# Fitting a nanobody to a mixed hydrophobic and charged face of ApaG

This site on ApaG, a Co2+/Mg2+ efflux protein from Bacteroidota, mixes aromatic and aliphatic side chains with acidic and basic ones across strands and loops. A binder must cover the nonpolar surface without leaving a buried charge unpaired. All structures and binding effects described here were computed, and none was measured.

Target sequence: MKLARQISSIQVSAKVEYLFAQSIPDQHQFVFKYTISIFNGSLEYITIWSREWTITDAVGKTLFVKGAGIVGQTPCIAPGSTHTYSSFCNFSTEWGRMRGCYWATDASGASVKIDIPAFLLHSVALLN

Starting nanobody (VHH): EVQLVESGGGLVQAGGSLRLSCVASGITVSTEVLAWYRQPPGNERDWVATIFGDRTYYADSVKGRFTVSRDNAKNTLYLQMNSLEPEDTATYYCWDFLNDIWGQGTLVTVSS

Predicted starting complex, target first:
Amino acid sequence: MKLARQISSIQVSAKVEYLFAQSIPDQHQFVFKYTISIFNGSLEYITIWSREWTITDAVGKTLFVKGAGIVGQTPCIAPGSTHTYSSFCNFSTEWGRMRGCYWATDASGASVKIDIPAFLLHSVALLN
Amino acid sequence: EVQLVESGGGLVQAGGSLRLSCVASGITVSTEVLAWYRQPPGNERDWVATIFGDRTYYADSVKGRFTVSRDNAKNTLYLQMNSLEPEDTATYYCWDFLNDIWGQGTLVTVSS
């Protein structure tokens, strides 16, 4: 059982880029780069130790990912600061979604859960 | 808070037409993956149609008879149902892929 405090002053956002050159649609390979920004609006330093992802494609196939750190690091985010990183996700469909959480500690060493709101990844043109 | 509210269901004779509406709040229909499902009495929910951007997708059982569309200004999803058959009798739901949210449903009854 994980006992963790929620801190609503931490805001997570995502930006997604479809990587045309790395994708092979005829082979059902759709590659995306996602950039996560984690803003620490609290008055405490927050250190992120791990992440959990739920990744769902357009036909409902779901993959659960757990891992230590973020891109090999355990960032410590100062009050009022933002940590930004990028990573990649490959889907066998033209769109999917990601959601999850980070696990962190506050300045007192107490456990903190940071929710990652769901975001869409897609290669579909939306200019209409 | 995301909400989807369906309307437009009712009783219609076979061969008739009906248009369902799904008014969305908390999301923007132009940028979301949205779908229609239906649940015939005593059965499981069946996929009907999906819209995402300019792309539309249909179950084989409704192709050529049903058209999914949207009105971005009204933030509303539509399902135009033509040439209705008694087998189309069901409660119709709209669904948002990103948030996994369903509307309350609207009942369509097609009499022979």

Numbering is sequential along each chain and follows no antibody scheme. Each variant was made from, and compared with, the working design, meaning the best one so far.

## 1. F52L

The predicted effect of F52L on binding was detrimental. The mutation replaced an aromatic ring in CDR2 with a smaller, branched side chain. Neither the starting design nor the variant could be placed reliably on the target, so no contact explained the loss.

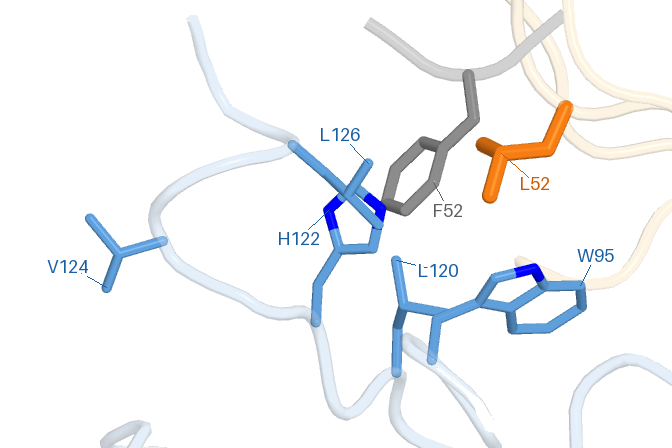
F52L near target W95, L120, H122, V124 and L126, with the old side chain gray, the new one orange and target residues blue. Throughout, dashed lines are the polar contacts of just the one model drawn; the text counts only contacts that most of the models share.

## 2. L98F

L98F was worth a look, because it impaired predicted binding. This CDR3 position stayed hydrophobic but became bulkier and more rigid. The binding geometry remained uncertain, leaving the cause open.

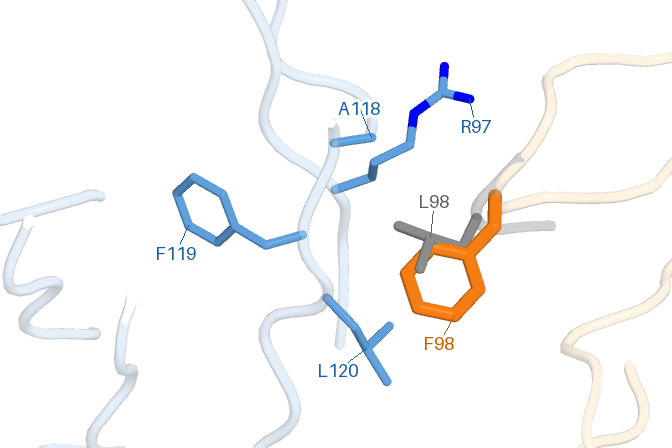
L98F near target R97, A118, F119 and L120.

## 3. F52I and Y57Q

The F52I and Y57Q double mutant was expected to bind less avidly than the working design. CDR2 lost both rings, one to an aliphatic group and one to an amide. No dependable complex emerged, and the two effects could not be separated.

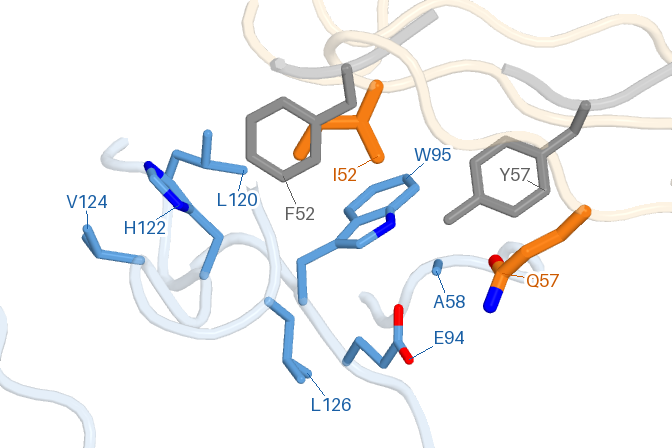
F52I and Y57Q near target A58, E94, W95, L120, H122, V124 and L126.

## 4. F97E

According to the structural model, F97E decreased binding. A carboxylate in CDR3 would be costlier to bury than a phenyl ring, but without a settled orientation this remained conjecture. The starting sequence stayed the working design.

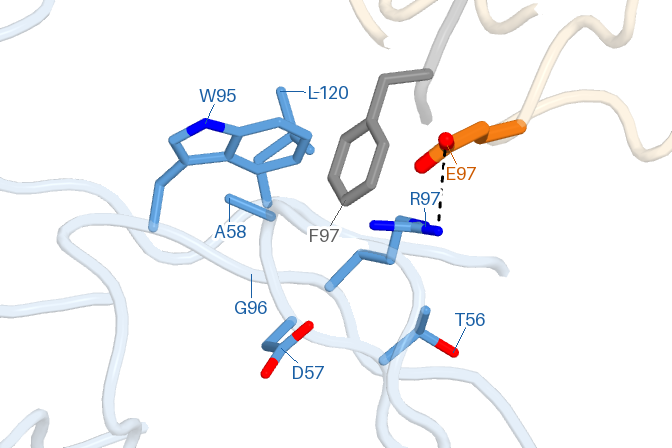
F97E near target T56, D57, A58, W95, G96, R97 and L120.

## 5. Y57R

The effect of Y57R on predicted binding was strongly favorable. The nanobody now took up a defined position on the target, although the new CDR2 arginine made no persistent contact there. Removing the tyrosine may have relieved an obstruction, but the contacts did not establish a cause. Y57R was carried forward.

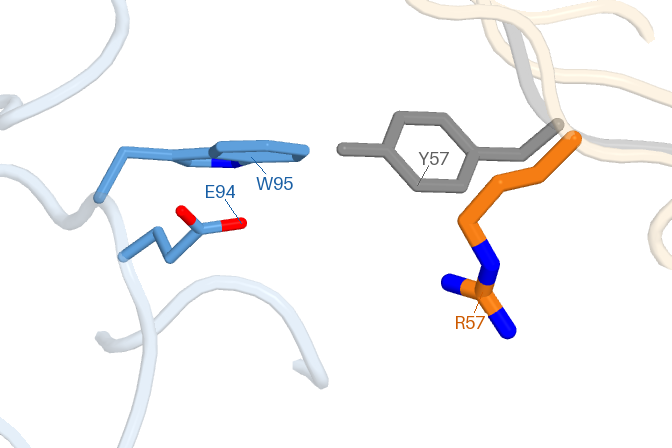
Y57R near target E94 and W95.

## 6. R55V and F97N

R55V with F97N merited attention, because the pair severely impaired predicted binding. In the working design, binder R55 in CDR2 formed a salt bridge with target E94 and lay against V124. Binder F97 nestled among target D57, A58, W95, G96, R97 and L120, with a backbone hydrogen bond to R97.

The variant had no reliable placement. Losing either the charge pair or the ring's packing could have been responsible.

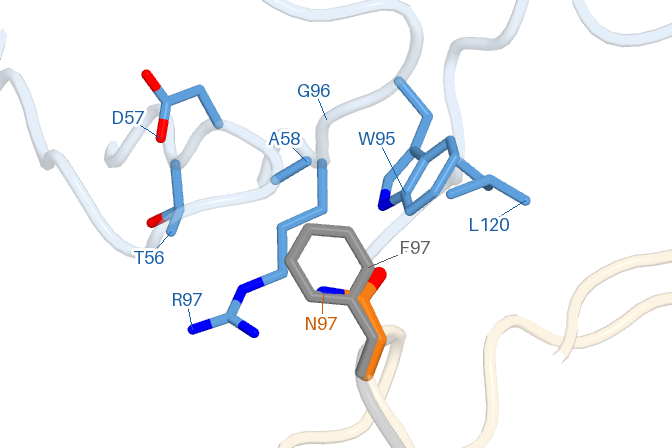
F97N laid onto the earlier design's pose, near target T56, D57, A58, W95, G96, R97 and L120.

## 7. R57L

The R57L mutant was expected to bind less avidly than the working design. Where arginine had made no lasting contact, leucine only grazed target W95. That marginal touch did not explain the decline, and the working design kept its arginine.

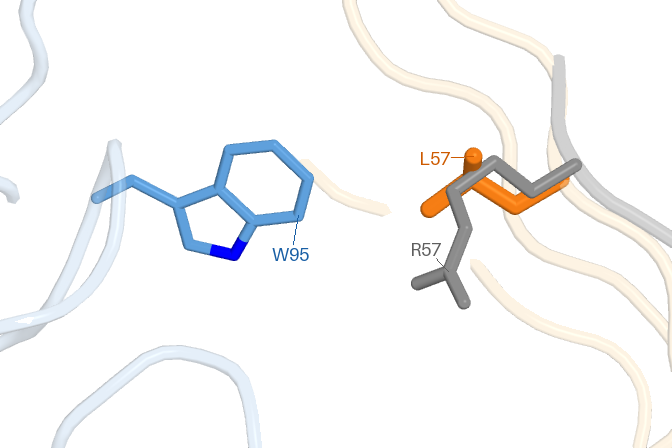
R57L near target W95.

## 8. R57L and N99R

According to the structural model, R57L together with N99R increased binding. Binder L57 now rested against target W95, a suitable nonpolar partner for leucine, and binder R55 also gained packing on that tryptophan. In CDR3, binder N99 had brushed target R99, whereas the arginine replacing it had no stable partner.

Since R57L alone had been unfavorable, N99R made the difference in the leucine background, perhaps indirectly through loop shape or overall charge. Both mutations entered the working design.

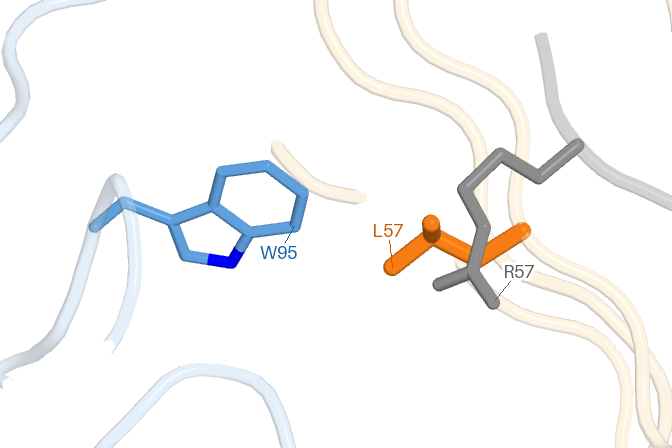
The R57L mutation of this variant, beside target W95.

## 9. F97L and R99N

The computed effect of F97L with R99N on binding was strongly detrimental. Binder F97 had lain against target T56, D57, W95, G96, R97 and L120, but the variant found no convincing orientation. It both removed this ring and reversed the preceding mutation at binder position 99, so either change could have contributed.

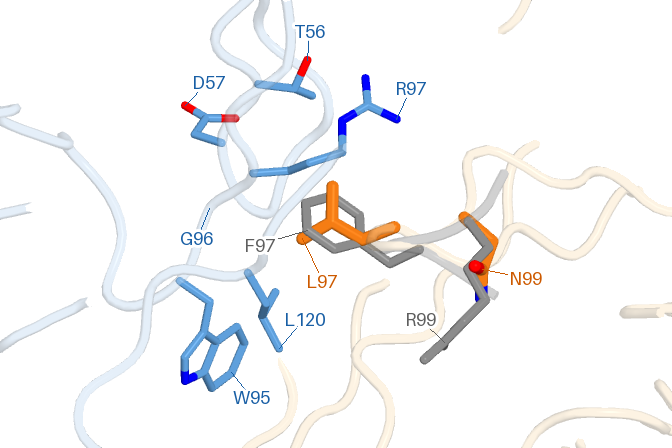
F97L and R99N near target T56, D57, W95, G96, R97 and L120.

## 10. F97L

F97L alone was informative, because it sharply impaired predicted binding. Leucine kept the backbone hydrogen bond to target R97 and the packing on G96 and R97, but lost T56, D57, W95 and L120. In the binder framework, Y37 gained hydrogen bonds to the backbone of target V59 and G60, and binder W47 met target V59.

These gains did not compensate. The broad, flat phenyl ring apparently covered a surface that leucine could not span, so hydrophobicity alone seemed insufficient.

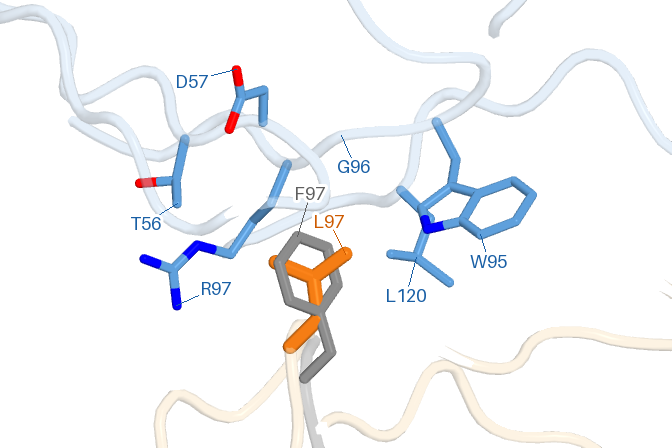
F97L near target T56, D57, W95, G96, R97 and L120.

## 11. S30A and F52H

The S30A and F52H double mutant was predicted to bind far less avidly than the working design. Binder S30 in CDR1 had no regular contact, whereas binder F52 occupied a largely nonpolar patch formed by target W95, L120, H122, V124 and L126. The variant could not be positioned with confidence. A smaller, more polar ring on that patch was the likelier cause, although S30A was not tested separately.

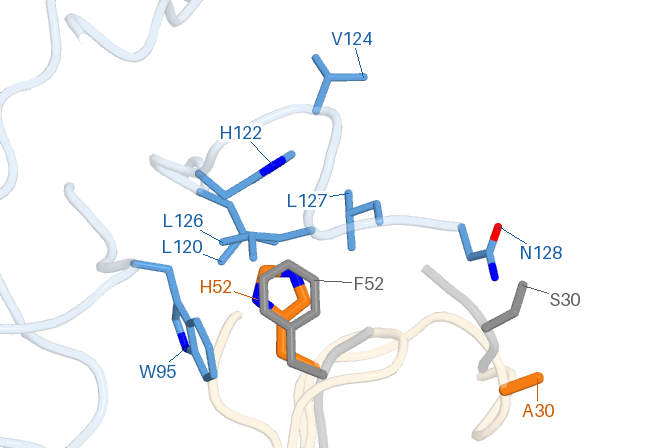
F52H and S30A near target W95, L120, H122, V124, L126, L127 and N128.

## 12. V33A

In the structural model, V33A increased binding. The CDR1 valine had pressed against target W95 and L120, while alanine only skimmed W95. Elsewhere, binder W47 gained packing on target V59, and binder T50 gained both a hydrogen bond to the backbone of target A58 and packing on target W95.

The smaller side chain may have let its neighbors settle closer, trading a local contact for a better overall fit. V33A was carried forward.

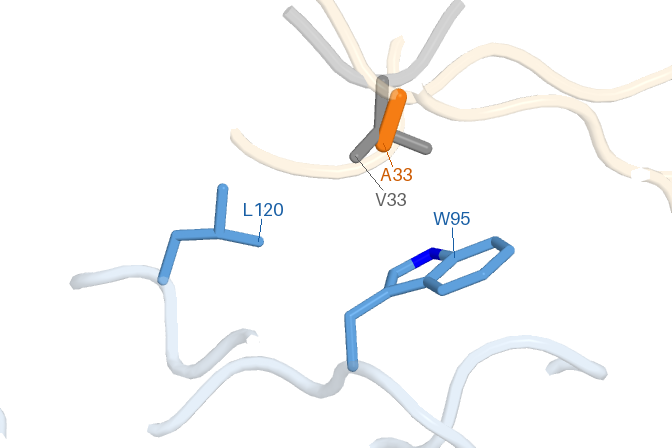
V33A near target W95 and L120.

## 13. S30I and A33L

The modelled effect of S30I with A33L on binding was strongly detrimental. Binder position 30 still had no steady partner. Binder L33 packed against target W95, and the binder's own W95 reached target G60. However, packing was lost between binder R55 and target E94, binder F97 and target W95, and binder L98 and target L120.

Leucine probably acted as a wedge, consistent with alanine having outperformed valine, though a contribution from S30I could not be excluded.

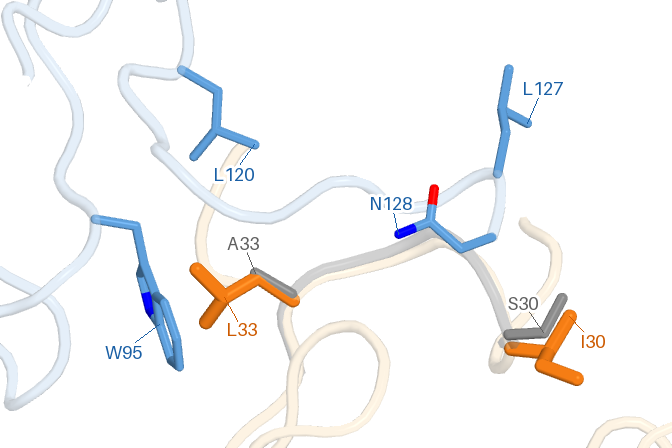
A33L and S30I near target W95, L120, L127 and N128.

## 14. F97L and D100N

F97L with D100N deserved a look, because the pair greatly impaired predicted binding. Leucine retained target T56, G96 and R97 but lost D57, A58, W95 and L120. Binder D100 in CDR3 had formed a salt bridge with target R99, whereas the neutral asparagine merely brushed target R97. F97L had already been very damaging alone, so the value of the salt bridge remained unresolved.

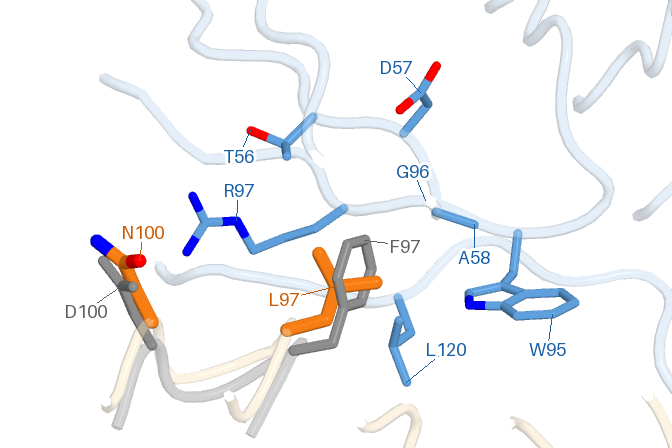
F97L and D100N near target T56, D57, A58, W95, G96, R97 and L120.

## 15. L98V

The L98V mutant was expected to bind much less avidly than the working design. Binder L98 had reached target R97, A118, F119 and L120, of which valine kept only L120. New packing between binder W95 and target R97 did not make up for this. Valine seemed too short, and the earlier decline with phenylalanine suggested that shape mattered as well as reach.

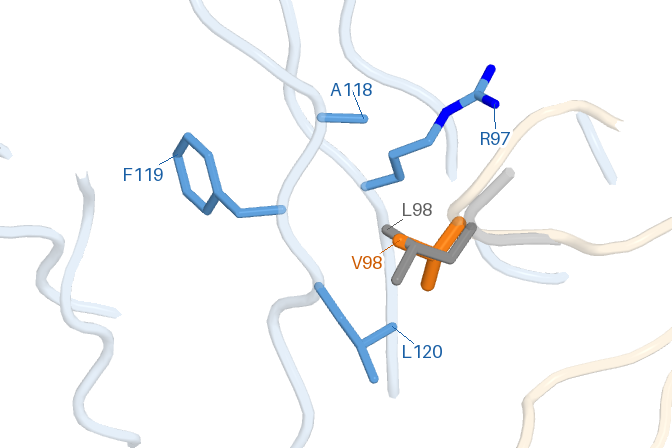
L98V near target R97, A118, F119 and L120.

## 16. T50M

According to the structural model, T50M greatly decreased binding. The CDR2 threonine had hydrogen-bonded to the backbone of target A58 and lain against target W95, and the variant had no trustworthy binding geometry. Methionine lacks a hydroxyl and is longer, so it may have both removed the bond and crowded the interface.

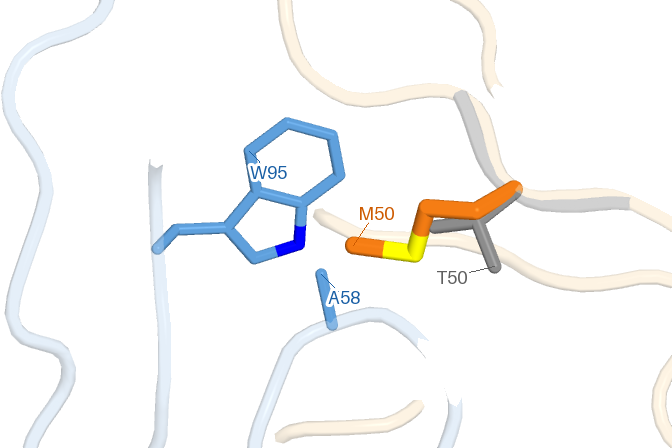
T50M laid onto the earlier design's pose, near target A58 and W95.

## 17. R55N

The predicted effect of R55N on binding was strongly detrimental. Arginine had formed a salt bridge with target E94 while lying along E94, W95 and V124. Asparagine kept only the contact with target W95. This single mutation suggested that the position needed arginine's charge, its length, or both.

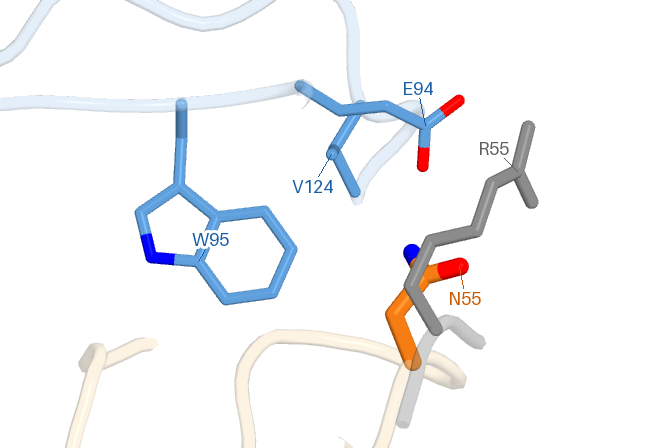
R55N near target E94, W95 and V124.

## 18. T31N and F52W

T31N with F52W was worth noting, because the pair severely impaired predicted binding. Binder T31 in CDR1 had only grazed target L126 and L127, while binder F52 sat against target W95, L120, H122, V124 and L126. The variant adopted no clear orientation. Tryptophan was plausibly too large for that patch, although its effect was not separated from that of T31N.

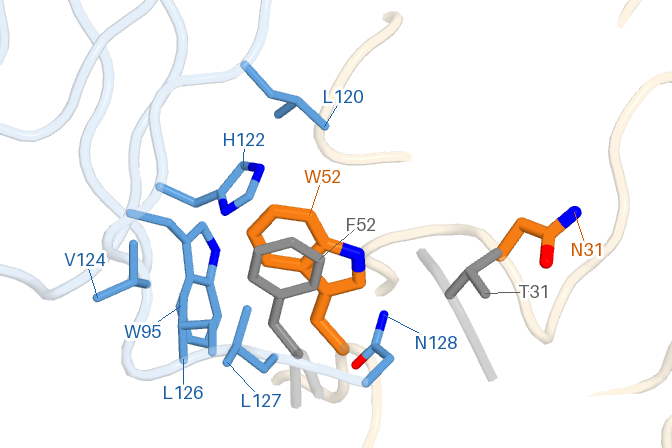
F52W and T31N near target W95, L120, H122, V124, L126, L127 and N128.

## The final design

The best design overall was variant 12, carrying V33A, Y57L and N99R relative to the start. Its predicted binding was far better than that of the starting nanobody, and its interface was modelled with moderate confidence.

Final sequence: EVQLVESGGGLVQAGGSLRLSCVASGITVSTEALAWYRQPPGNERDWVATIFGDRTLYADSVKGRFTVSRDNAKNTLYLQMNSLEPEDTATYYCWDFLRDIWGQGTLVTVSS

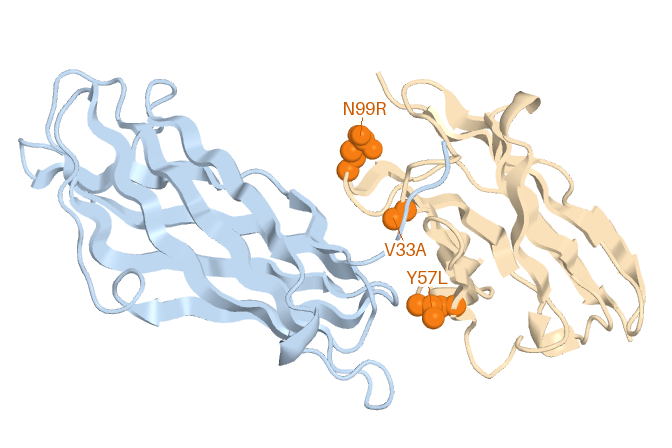
The whole final complex, with the target pale blue, the binder pale orange and the side chains that differ from the start as orange spheres.

## What this target wants from a binder

The predictions favored close nonpolar packing around target W95 and L120, supplied mainly by CDR2 and CDR3. Phenylalanine was preferred at binder positions 52 and 97, and leucine at 98 reached toward target A118 and F119. Binder L57 added packing on target W95, but was favored only alongside binder R99. Framework W47 covered target V59.

Polar contacts complemented this core. The predictions favored a long, positive side chain at binder position 55, facing target E94, and a compact hydrogen-bonding threonine at 50, facing the backbone of target A58. Binder D100 paired with target R99, though its contribution was never isolated. At binder position 33, a small alanine did best, apparently by leaving room for its neighbors.

The changes to avoid, by these predictions, were replacing either phenylalanine, shortening or enlarging binder L98, exchanging binder R55 for a shorter neutral residue, and adding bulk at binder positions 33 or 50.